A protein surface rich in alanine offers few side chains to hold on to. This site on a glycosyltransferase family A protein from Williamsia poses just that problem: small residues and exposed backbone lie among leucines, methionines and arginines, and a binder has to accommodate them all. Our binder is a 75-residue miniprotein.

Target sequence: MIPSISVLTALGPHVAHHLADTAQSVLGQTLSGSQTWQWVICIDGPPMPLDVPDDPRIVVIAAGRPGGPGLCRNLAAAHADAPLLRNLDADDLLLPGALASDIAALADPTIGWTTSAARDLLPDGSVRDVAGASPGRMVPVGDIARQWAGGPIIDVHVTTVAMRAETLWAAGGYTALPRSEDVSLLARINLTSRGRHRSSVSLLYRKWSQQLTEQPRDETNRRVRERMSAAMLAALDRP

Starting binder: MDELEKAEEILEELGIDVSRKFLRIMIHLIKNSPIPGARNLVKNKDGDLFYINFPPEDDGKEVILQVSPVRRRRR

A model of the two together, with the target as the first chain:
Amino acid sequence: MIPSISVLTALGPHVAHHLADTAQSVLGQTLSGSQTWQWVICIDGPPMPLDVPDDPRIVVIAAGRPGGPGLCRNLAAAHADAPLLRNLDADDLLLPGALASDIAALADPTIGWTTSAARDLLPDGSVRDVAGASPGRMVPVGDIARQWAGGPIIDVHVTTVAMRAETLWAAGGYTALPRSEDVSLLARINLTSRGRHRSSVSLLYRKWSQQLTEQPRDETNRRVRERMSAAMLAALDRP
Amino acid sequence: MDELEKAEEILEELGIDVSRKFLRIMIHLIKNSPIPGARNLVKNKDGDLFYINFPPEDDGKEVILQVSPVRRRRR
């Protein structure tokens, strides 16, 4: 049976403390009728045992050699069987109805990708609304690259992205970048396809994971953004 | 044959179907603002995986996408 949607998770070289909770959030997803989900977890490194149930819908692969989250997500996507893909970071939680909502949104053939809203999951276990959350809207072609060229903050939550597999591959997949591989991909898929940002909440975004990425590399992040966004804008209106 | 057409020919022979906008981005980066170590992983129509690499910083004048298979052996 071909799954309706494949959830993609890159698992970094350190054992994720929250993977068991993340797994419960995926196993709790209920889809309508004959629709099914698949969860593809790529270990960014050599094989290791994972604290996830023995479920035939869960596929675990290993990159063998660490290559970063972008290449790892690509490996997960390459092993995904579904026509639709949903990003899920290894320490985040899907809310009930998240996958069903992704599938419903992508029933519109005029979009290649969709995002949704998130709430913060704080270290003490409490849940907080995200300040300045964007309302739902159609995202026109080129909008994400234009925003990203103007600064590091874009108005949609990239961690919630779901997309058609063909949209991912047409954009060249994720790029192995020292920073911003997720925003870079969203900007690229948006160069050839409009998307839909939904105001419904699909994800608890764990704030603990921000501490793992809080390294003093602001200059590297700026350099990647400036170079990639310039290349994207140069390509934007060309056939 | 210009650089875009050369890249399309290489990728088409391998069954890799990426957008022209992706190729224009790659060519722009290679020529103007390379990002060392950056690379993409793509899947062709048969499910085979390939790296698309940016050239090293010392790439002279010719701009050619480097494409190499990933999973050379799994059986």

All structures and outcomes here are computed, not measured, with each ranking reflecting a model's assessment of the predicted interface.

At the outset, the binder's second helix lies against the target's helix around Ala231. The loop before it hydrogen bonds to target Ala170, and the first strand runs past target Asn74 and Trp169. Each variant is built on the current lead, the best design so far, and compared with it. Mutations always refer to the binder.

## Variant 1: positions 11, 24 and 34

With p.Leu11Thr, p.Arg24Phe and p.Pro34Val, the design ranks better. Binder Arg24 hydrogen bonds to the backbone of target Pro239, but sits close to the like charge of target Arg238. Phe24 gives up that bond, removes the repulsion and lies across target Ala234, Ala235 and Arg238, a plausible benefit on a largely nonpolar patch.

Binder Val34 trades a backbone hydrogen bond to target Arg227 for packing against it, while position 11 has no steady contact. The three mutations share the credit, and all are carried forward.

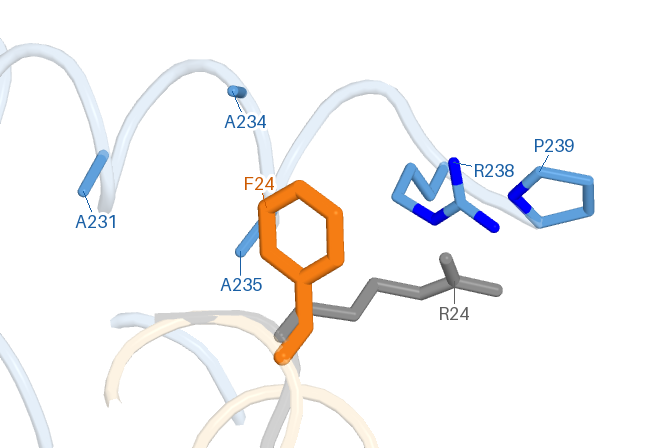
The p.Arg24Phe site beside target Ala234, Ala235, Arg238 and Pro239, with the old side chain gray, the new one orange and target residues blue. The close-ups each come from a single predicted structure, whose polar contacts are dashed; the text goes by what most predictions agree on, which may be fewer bonds.

## Variant 2: positions 8, 25 and 50

Combining p.Glu8Ile, p.Ile25Met and p.Phe50Tyr gives a lower ranking. Binder Met25 keeps isoleucine's contacts with target Ala231 and Met232, but exchanges target Ala235 for Arg188. Positions 8 and 50 make no steady contact. Some of the first strand's contacts also shift, so the loss cannot be pinned on methionine.

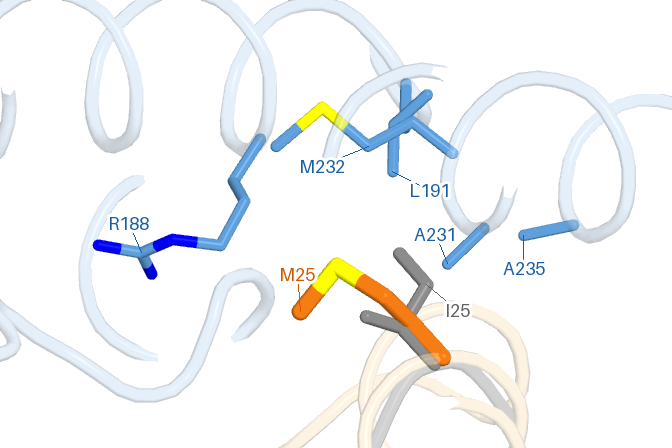
A view of p.Ile25Met among target Arg188, Ala231, Met232 and Ala235.

## Variant 3: positions 21, 24, 29 and 41

The set p.Lys21Arg, p.Phe24Asn, p.Leu29Gln and p.Leu41Asn ranks far worse, and the model cannot place the binder reliably. In the current lead, binder Phe24 covers target Ala234 and Ala235, and binder Leu29 meets target Met228 and Ala231. Polar amides would find few partners on those side chains, which may contribute.

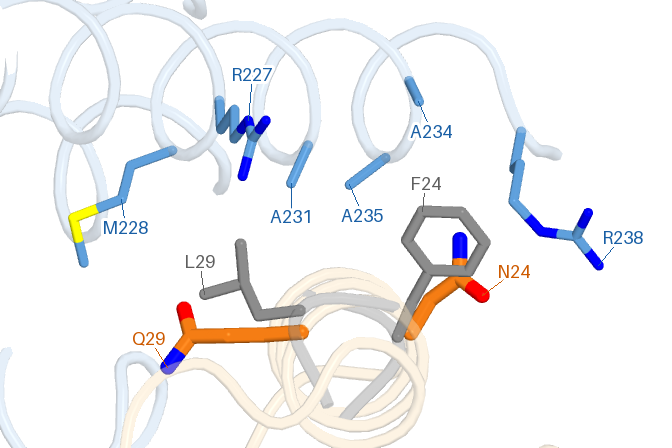
Mutations p.Leu29Gln and p.Phe24Asn, laid onto the earlier design's pose, near target Met228, Ala231, Ala234 and Ala235.

## Variant 4: positions 17, 22 and 42

Next come p.Asp17Lys, p.Phe22Thr and p.Val42Tyr, which rank much lower and leave the binding mode uncertain. Binder Phe22 normally rests on target Ala171 and Gly172, and binder Val42 on target Trp169 and Gly172. Threonine may cover too little of this surface, and tyrosine may crowd it.

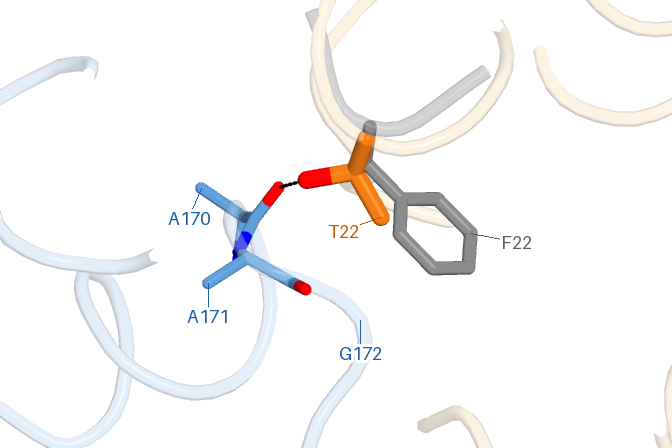
The p.Phe22Thr site next to target Ala170, Ala171 and Gly172.

## Variant 5: positions 17, 21, 40 and 42

Together, p.Asp17Ser, p.Lys21Asn, p.Asn40Pro and p.Val42Leu rank far lower, with no dependable placement. Binder Lys21 ordinarily hydrogen bonds to the backbone of target Leu191 and lies along target Ala235 and Leu236, a span asparagine probably cannot match. Proline at 40 cannot donate binder Asn40's hydrogen bond to target Gly172 and could distort the strand.

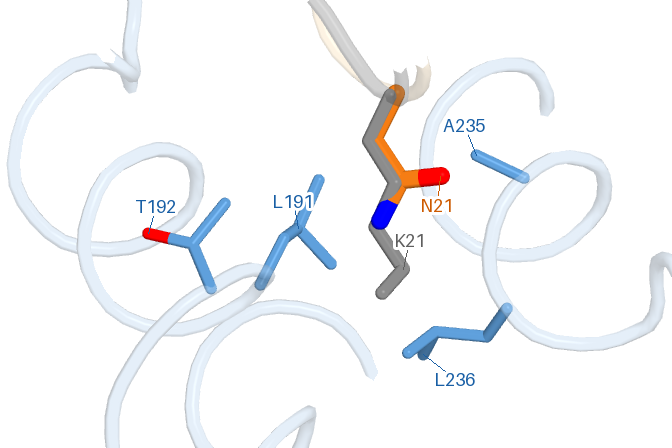
A close-up of p.Lys21Asn with target Leu191, Thr192, Ala235 and Leu236.

## Variant 6: positions 19, 24 and 25

A variant carrying p.Ser19Thr, p.Phe24Trp and p.Ile25Phe ranks much worse. Binder Thr19 and Trp24 keep their predecessors' partners, while Phe25 swaps target Ala235 for Arg188. Nearby, binder Lys21 loses its bond to target Leu191, and binder Leu29 leaves target Ala231. Larger rings side by side may unseat the helix.

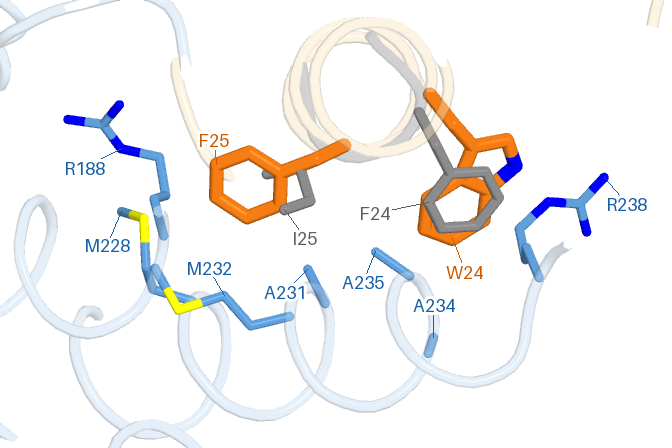
Mutations p.Ile25Phe and p.Phe24Trp against target Arg188, Ala231, Met232, Ala235 and Arg238.

## Variant 7: positions 6, 20, 24 and 34

Introducing p.Lys6Gln, p.Arg20Lys, p.Phe24Arg and p.Val34Lys sends the design far lower, and no convincing complex emerges. Arginine returns beside target Arg238, binder position 20 stays positive, and lysine replaces the valine touching target Arg227. Charge repulsion is a reasonable suspect.

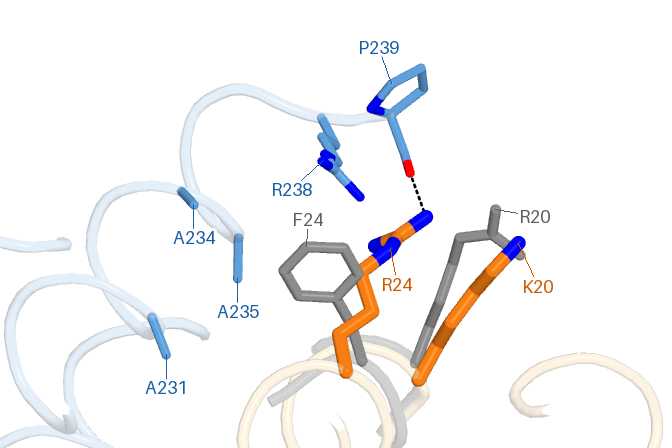
Mutations p.Phe24Arg and p.Arg20Lys near target Ala234, Arg238 and Pro239.

## Variant 8: positions 18, 21, 22 and 24

The ranking is far worse for p.Val18Phe, p.Lys21Tyr, p.Phe22Leu and p.Phe24Thr, and the binder's position is again unresolved. This set removes the lysine that bonds to target Leu191 and both phenylalanines, which cover target Ala171 and Ala234. Any of those losses could matter, as could a new ring where binder Val18 only grazes the target.

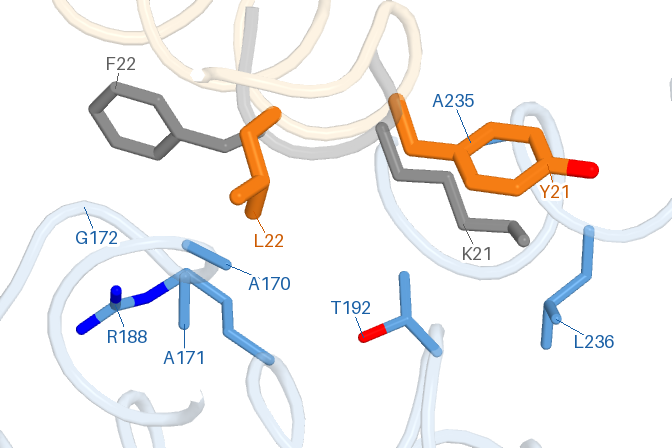
Mutations p.Lys21Tyr and p.Phe22Leu with target Ala171, Gly172, Thr192 and Leu236.

## Variant 9: positions 20, 24 and 72

With p.Arg20Glu, p.Phe24Tyr and p.Arg72Lys, the design ranks much lower. Binder Glu20 replaces a like-charge encounter with a salt bridge to target Arg238, Tyr24 retains phenylalanine's partners, and position 72 loses only a faint contact. Those changes hardly explain the drop. Elsewhere, binder Lys21 switches its backbone partner from target Leu191 to Arg238 and binder Val42 leaves target Trp169, so the new ion pair may come with a poorer overall fit.

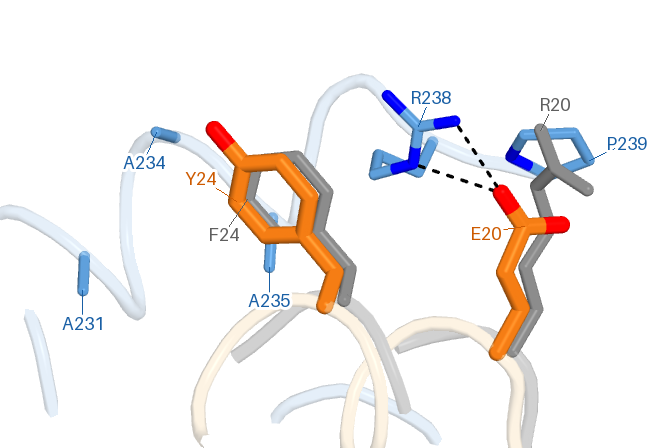
Mutations p.Phe24Tyr and p.Arg20Glu around target Ala234, Ala235, Arg238 and Pro239.

## Variant 10: positions 41, 42 and 43

Changing the first strand with p.Leu41His, p.Val42Ile and p.Lys43Tyr ranks far worse. Binder His41 preserves the backbone bond to target Asn74, but Ile42 loses target Trp169. Tyr43 still touches target Ala78 and Trp169, yet lacks lysine's hydrogen bonds to the backbone of target Ala78 and Ala80. An amine suits exposed carbonyls near a helix end, so losing it is plausibly costly.

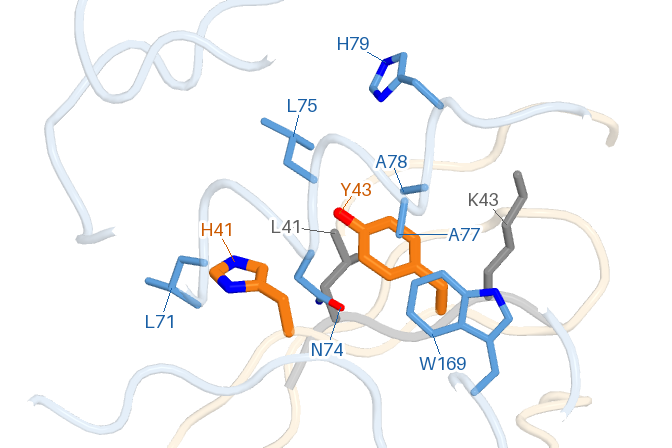
Mutations p.Lys43Tyr and p.Leu41His beside target Asn74, Leu75, Ala78 and Trp169.

## Variant 11: positions 4, 24, 25 and 40

The combination p.Leu4Asp, p.Phe24Trp, p.Ile25Ala and p.Asn40Thr ranks far below the current lead and yields no trustworthy arrangement. Alanine would likely leave a gap where binder Ile25 meets target Ala231, Met232 and Ala235. Threonine may also miss binder Asn40's bond to target Gly172.

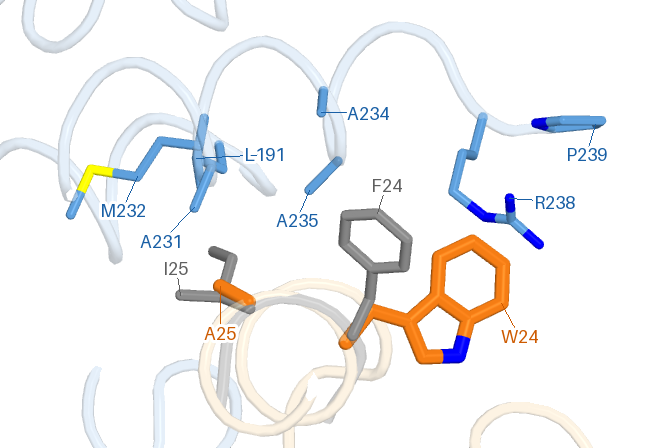
Mutations p.Ile25Ala and p.Phe24Trp, laid onto the earlier design's pose, by target Ala231, Met232, Ala235 and Arg238.

## Variant 12: positions 4, 19, 42 and 43

A much lower ranking follows p.Leu4Pro, p.Ser19Phe, p.Val42Ser and p.Lys43Met, without a credible docking. Methionine lacks the amine that binder Lys43 offers the target backbone, and serine offers less nonpolar surface to target Trp169. Phenylalanine may crowd the loop at target Ala170, while proline could disturb the binder's first helix.

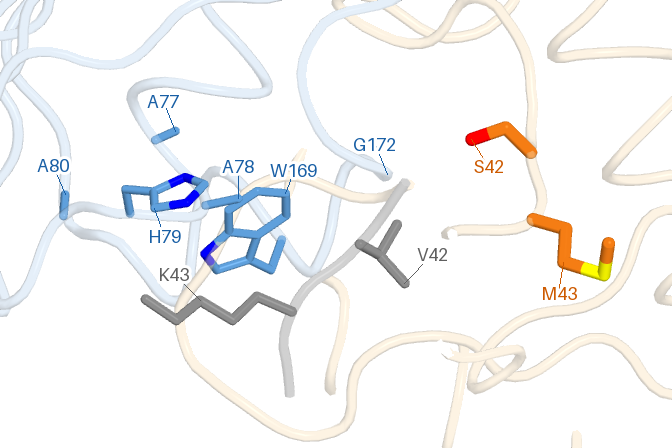
Mutations p.Lys43Met and p.Val42Ser, laid onto the earlier design's pose, near target Ala78, Ala80, Trp169 and Gly172.

## Variant 13: positions 19, 35 and 42

This time p.Ser19His, p.Ile35Val and p.Val42Ile rank worse. Binder His19 keeps the backbone pairing with target Ala170 and reaches target Thr192, but loses serine's additional bond to Ala170. Binder Lys21 also lets go of target Leu191. Since Val35 only brushes the target and Ile42 keeps valine's partners, the altered hydrogen bonding is a plausible cause.

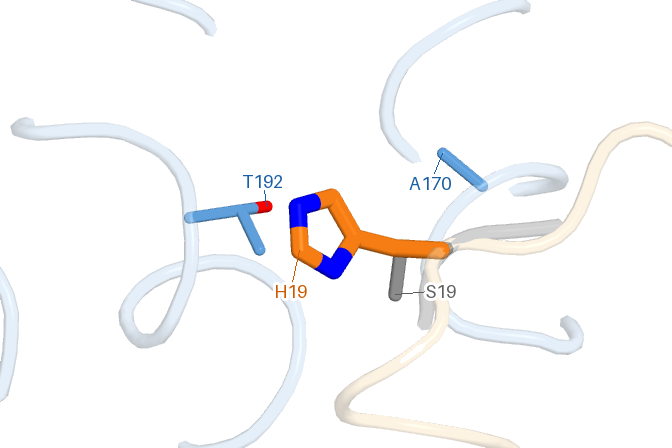
The p.Ser19His site with target Ala170 and Thr192.

## Variant 14: positions 12, 17, 25 and 55

The mutations p.Glu12Lys, p.Asp17Leu, p.Ile25Met and p.Pro55Tyr rank higher. Where binder Asp17 scarcely reaches the target, Leu17 nestles against target Glu166 and Trp169, putting a nonpolar group by the indole and removing an acid near the glutamate. Met25 again exchanges target Ala235 for Arg188, and positions 12 and 55 make no steady contact.

Methionine also appears in the lower-ranking variant 2, which makes Leu17 the more appealing explanation, though it is not tested alone. All four mutations enter the current lead.

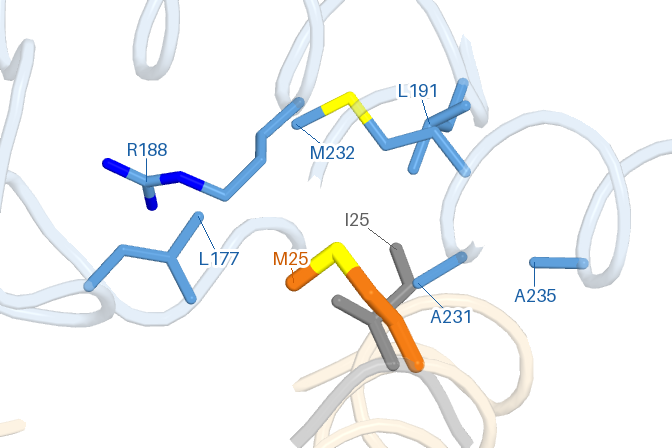
A view of p.Ile25Met with target Leu177, Arg188, Ala231 and Met232.

## Variant 15: positions 17, 22, 35 and 40

Applying p.Leu17Gln, p.Phe22Ile, p.Ile35Tyr and p.Asn40Leu leaves the design ranking far lower. Binder Gln17 makes a backbone bond to target Ala170 but abandons target Glu166 and Trp169. Ile22 trades target Gly172 for Arg188, and Tyr35 moves from target Pro178 to Arg227. Leu40 touches target Gly172, while binder Leu41 loses its bond to target Asn74. The new contacts apparently fail to replace the old.

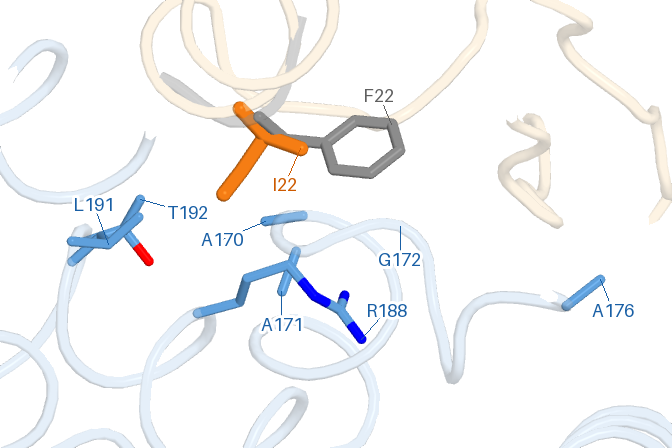
The p.Phe22Ile site among target Ala171, Gly172 and Arg188.

## Variant 16: positions 32, 41 and 52

With p.Asn32Gln, p.Leu41Phe and p.Ile52Leu, the design ranks better. Binder Phe41 retains the backbone bond to target Asn74 and adds packing against target Leu71, Asn74 and Leu75. Its neighbor, binder Asn40, gains a hydrogen bond to Asn74. Gln32 merely grazes target Arg227 and Leu52 has no steady contact, so the ring covering the leucines is the likeliest contributor, although it is not isolated. All three mutations are kept.

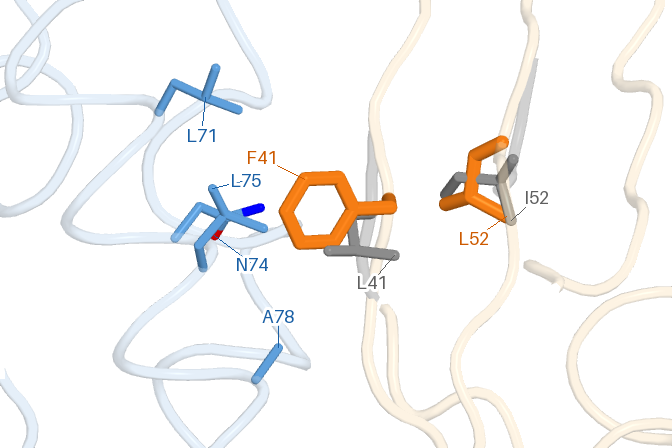
Mutations p.Leu41Phe and p.Ile52Leu, shown with target Leu71, Asn74, Leu75 and Ala78.

## Variant 17: positions 24, 39 and 72

The trio p.Phe24Tyr, p.Arg39Lys and p.Arg72Lys ranks about level with the current lead, which stays in place. Binder Tyr24 covers target Ala234 and Ala235 but no longer Arg238, and neither lysine makes steady contact. Tyr24 and Lys72 are therefore tolerated here, which casts suspicion on Glu20 in variant 9, although the backgrounds differ.

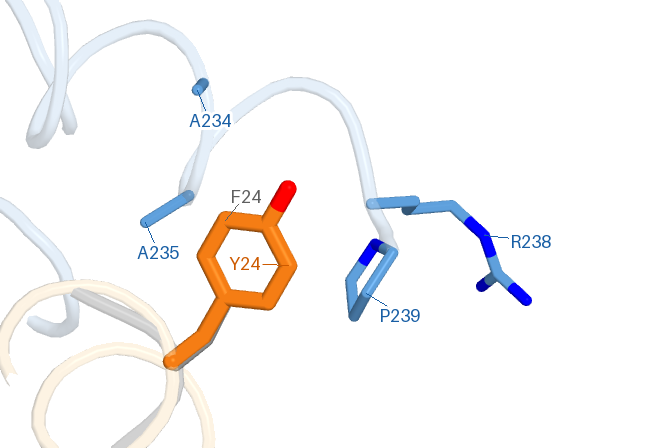
The p.Phe24Tyr site beside target Ala234, Ala235 and Arg238.

## What this target wants

The best design is variant 16, which also carries the mutations of variants 1 and 14. It ranks far higher than the start, with a confidently predicted interface.

Final binder: MDELEKAEEITKELGILVSRKFLFMMIHLIKQSVIPGARNFVKNKDGDLFYLNFYPEDDGKEVILQVSPVRRRRR

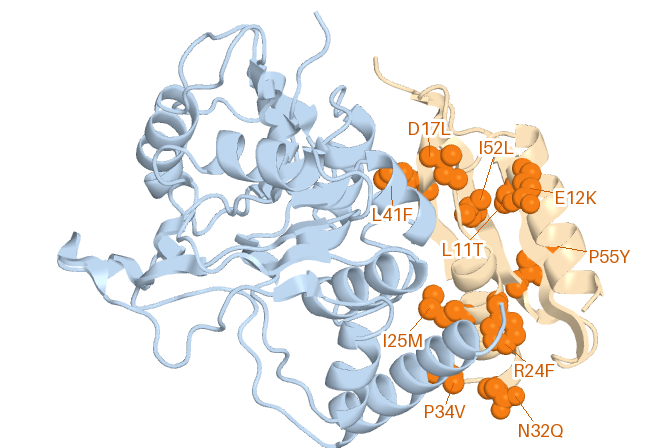
The whole final complex, with the target pale blue, the binder pale orange and side chains that differ from the start as orange spheres.

The predictions favor nonpolar cover along the binder's second helix: Phe22 over target Ala171 and Gly172, phenylalanine or tyrosine at 24 over target Ala234 and Ala235, methionine or isoleucine at 25 against target Met232, and Leu29 by target Met228. Beyond that helix, they favor binder Leu17 and Val42 at target Trp169, and Phe41 over target Leu71 and Leu75.

The favored polar residues bond to the target's exposed backbone: binder Ser19 to Ala170, Lys21 to Leu191, Asn40 to Gly172, and Lys43 to Ala78 and Ala80.

The modelled results argue against replacing those residues, putting positive charge at binder positions 24 and 34, making the helix face small or polar, or enlarging 24 and 25 together. Even a new salt bridge does not guarantee a better ranking. Because the mutations all come in groups, these preferences remain inferences about predicted binding.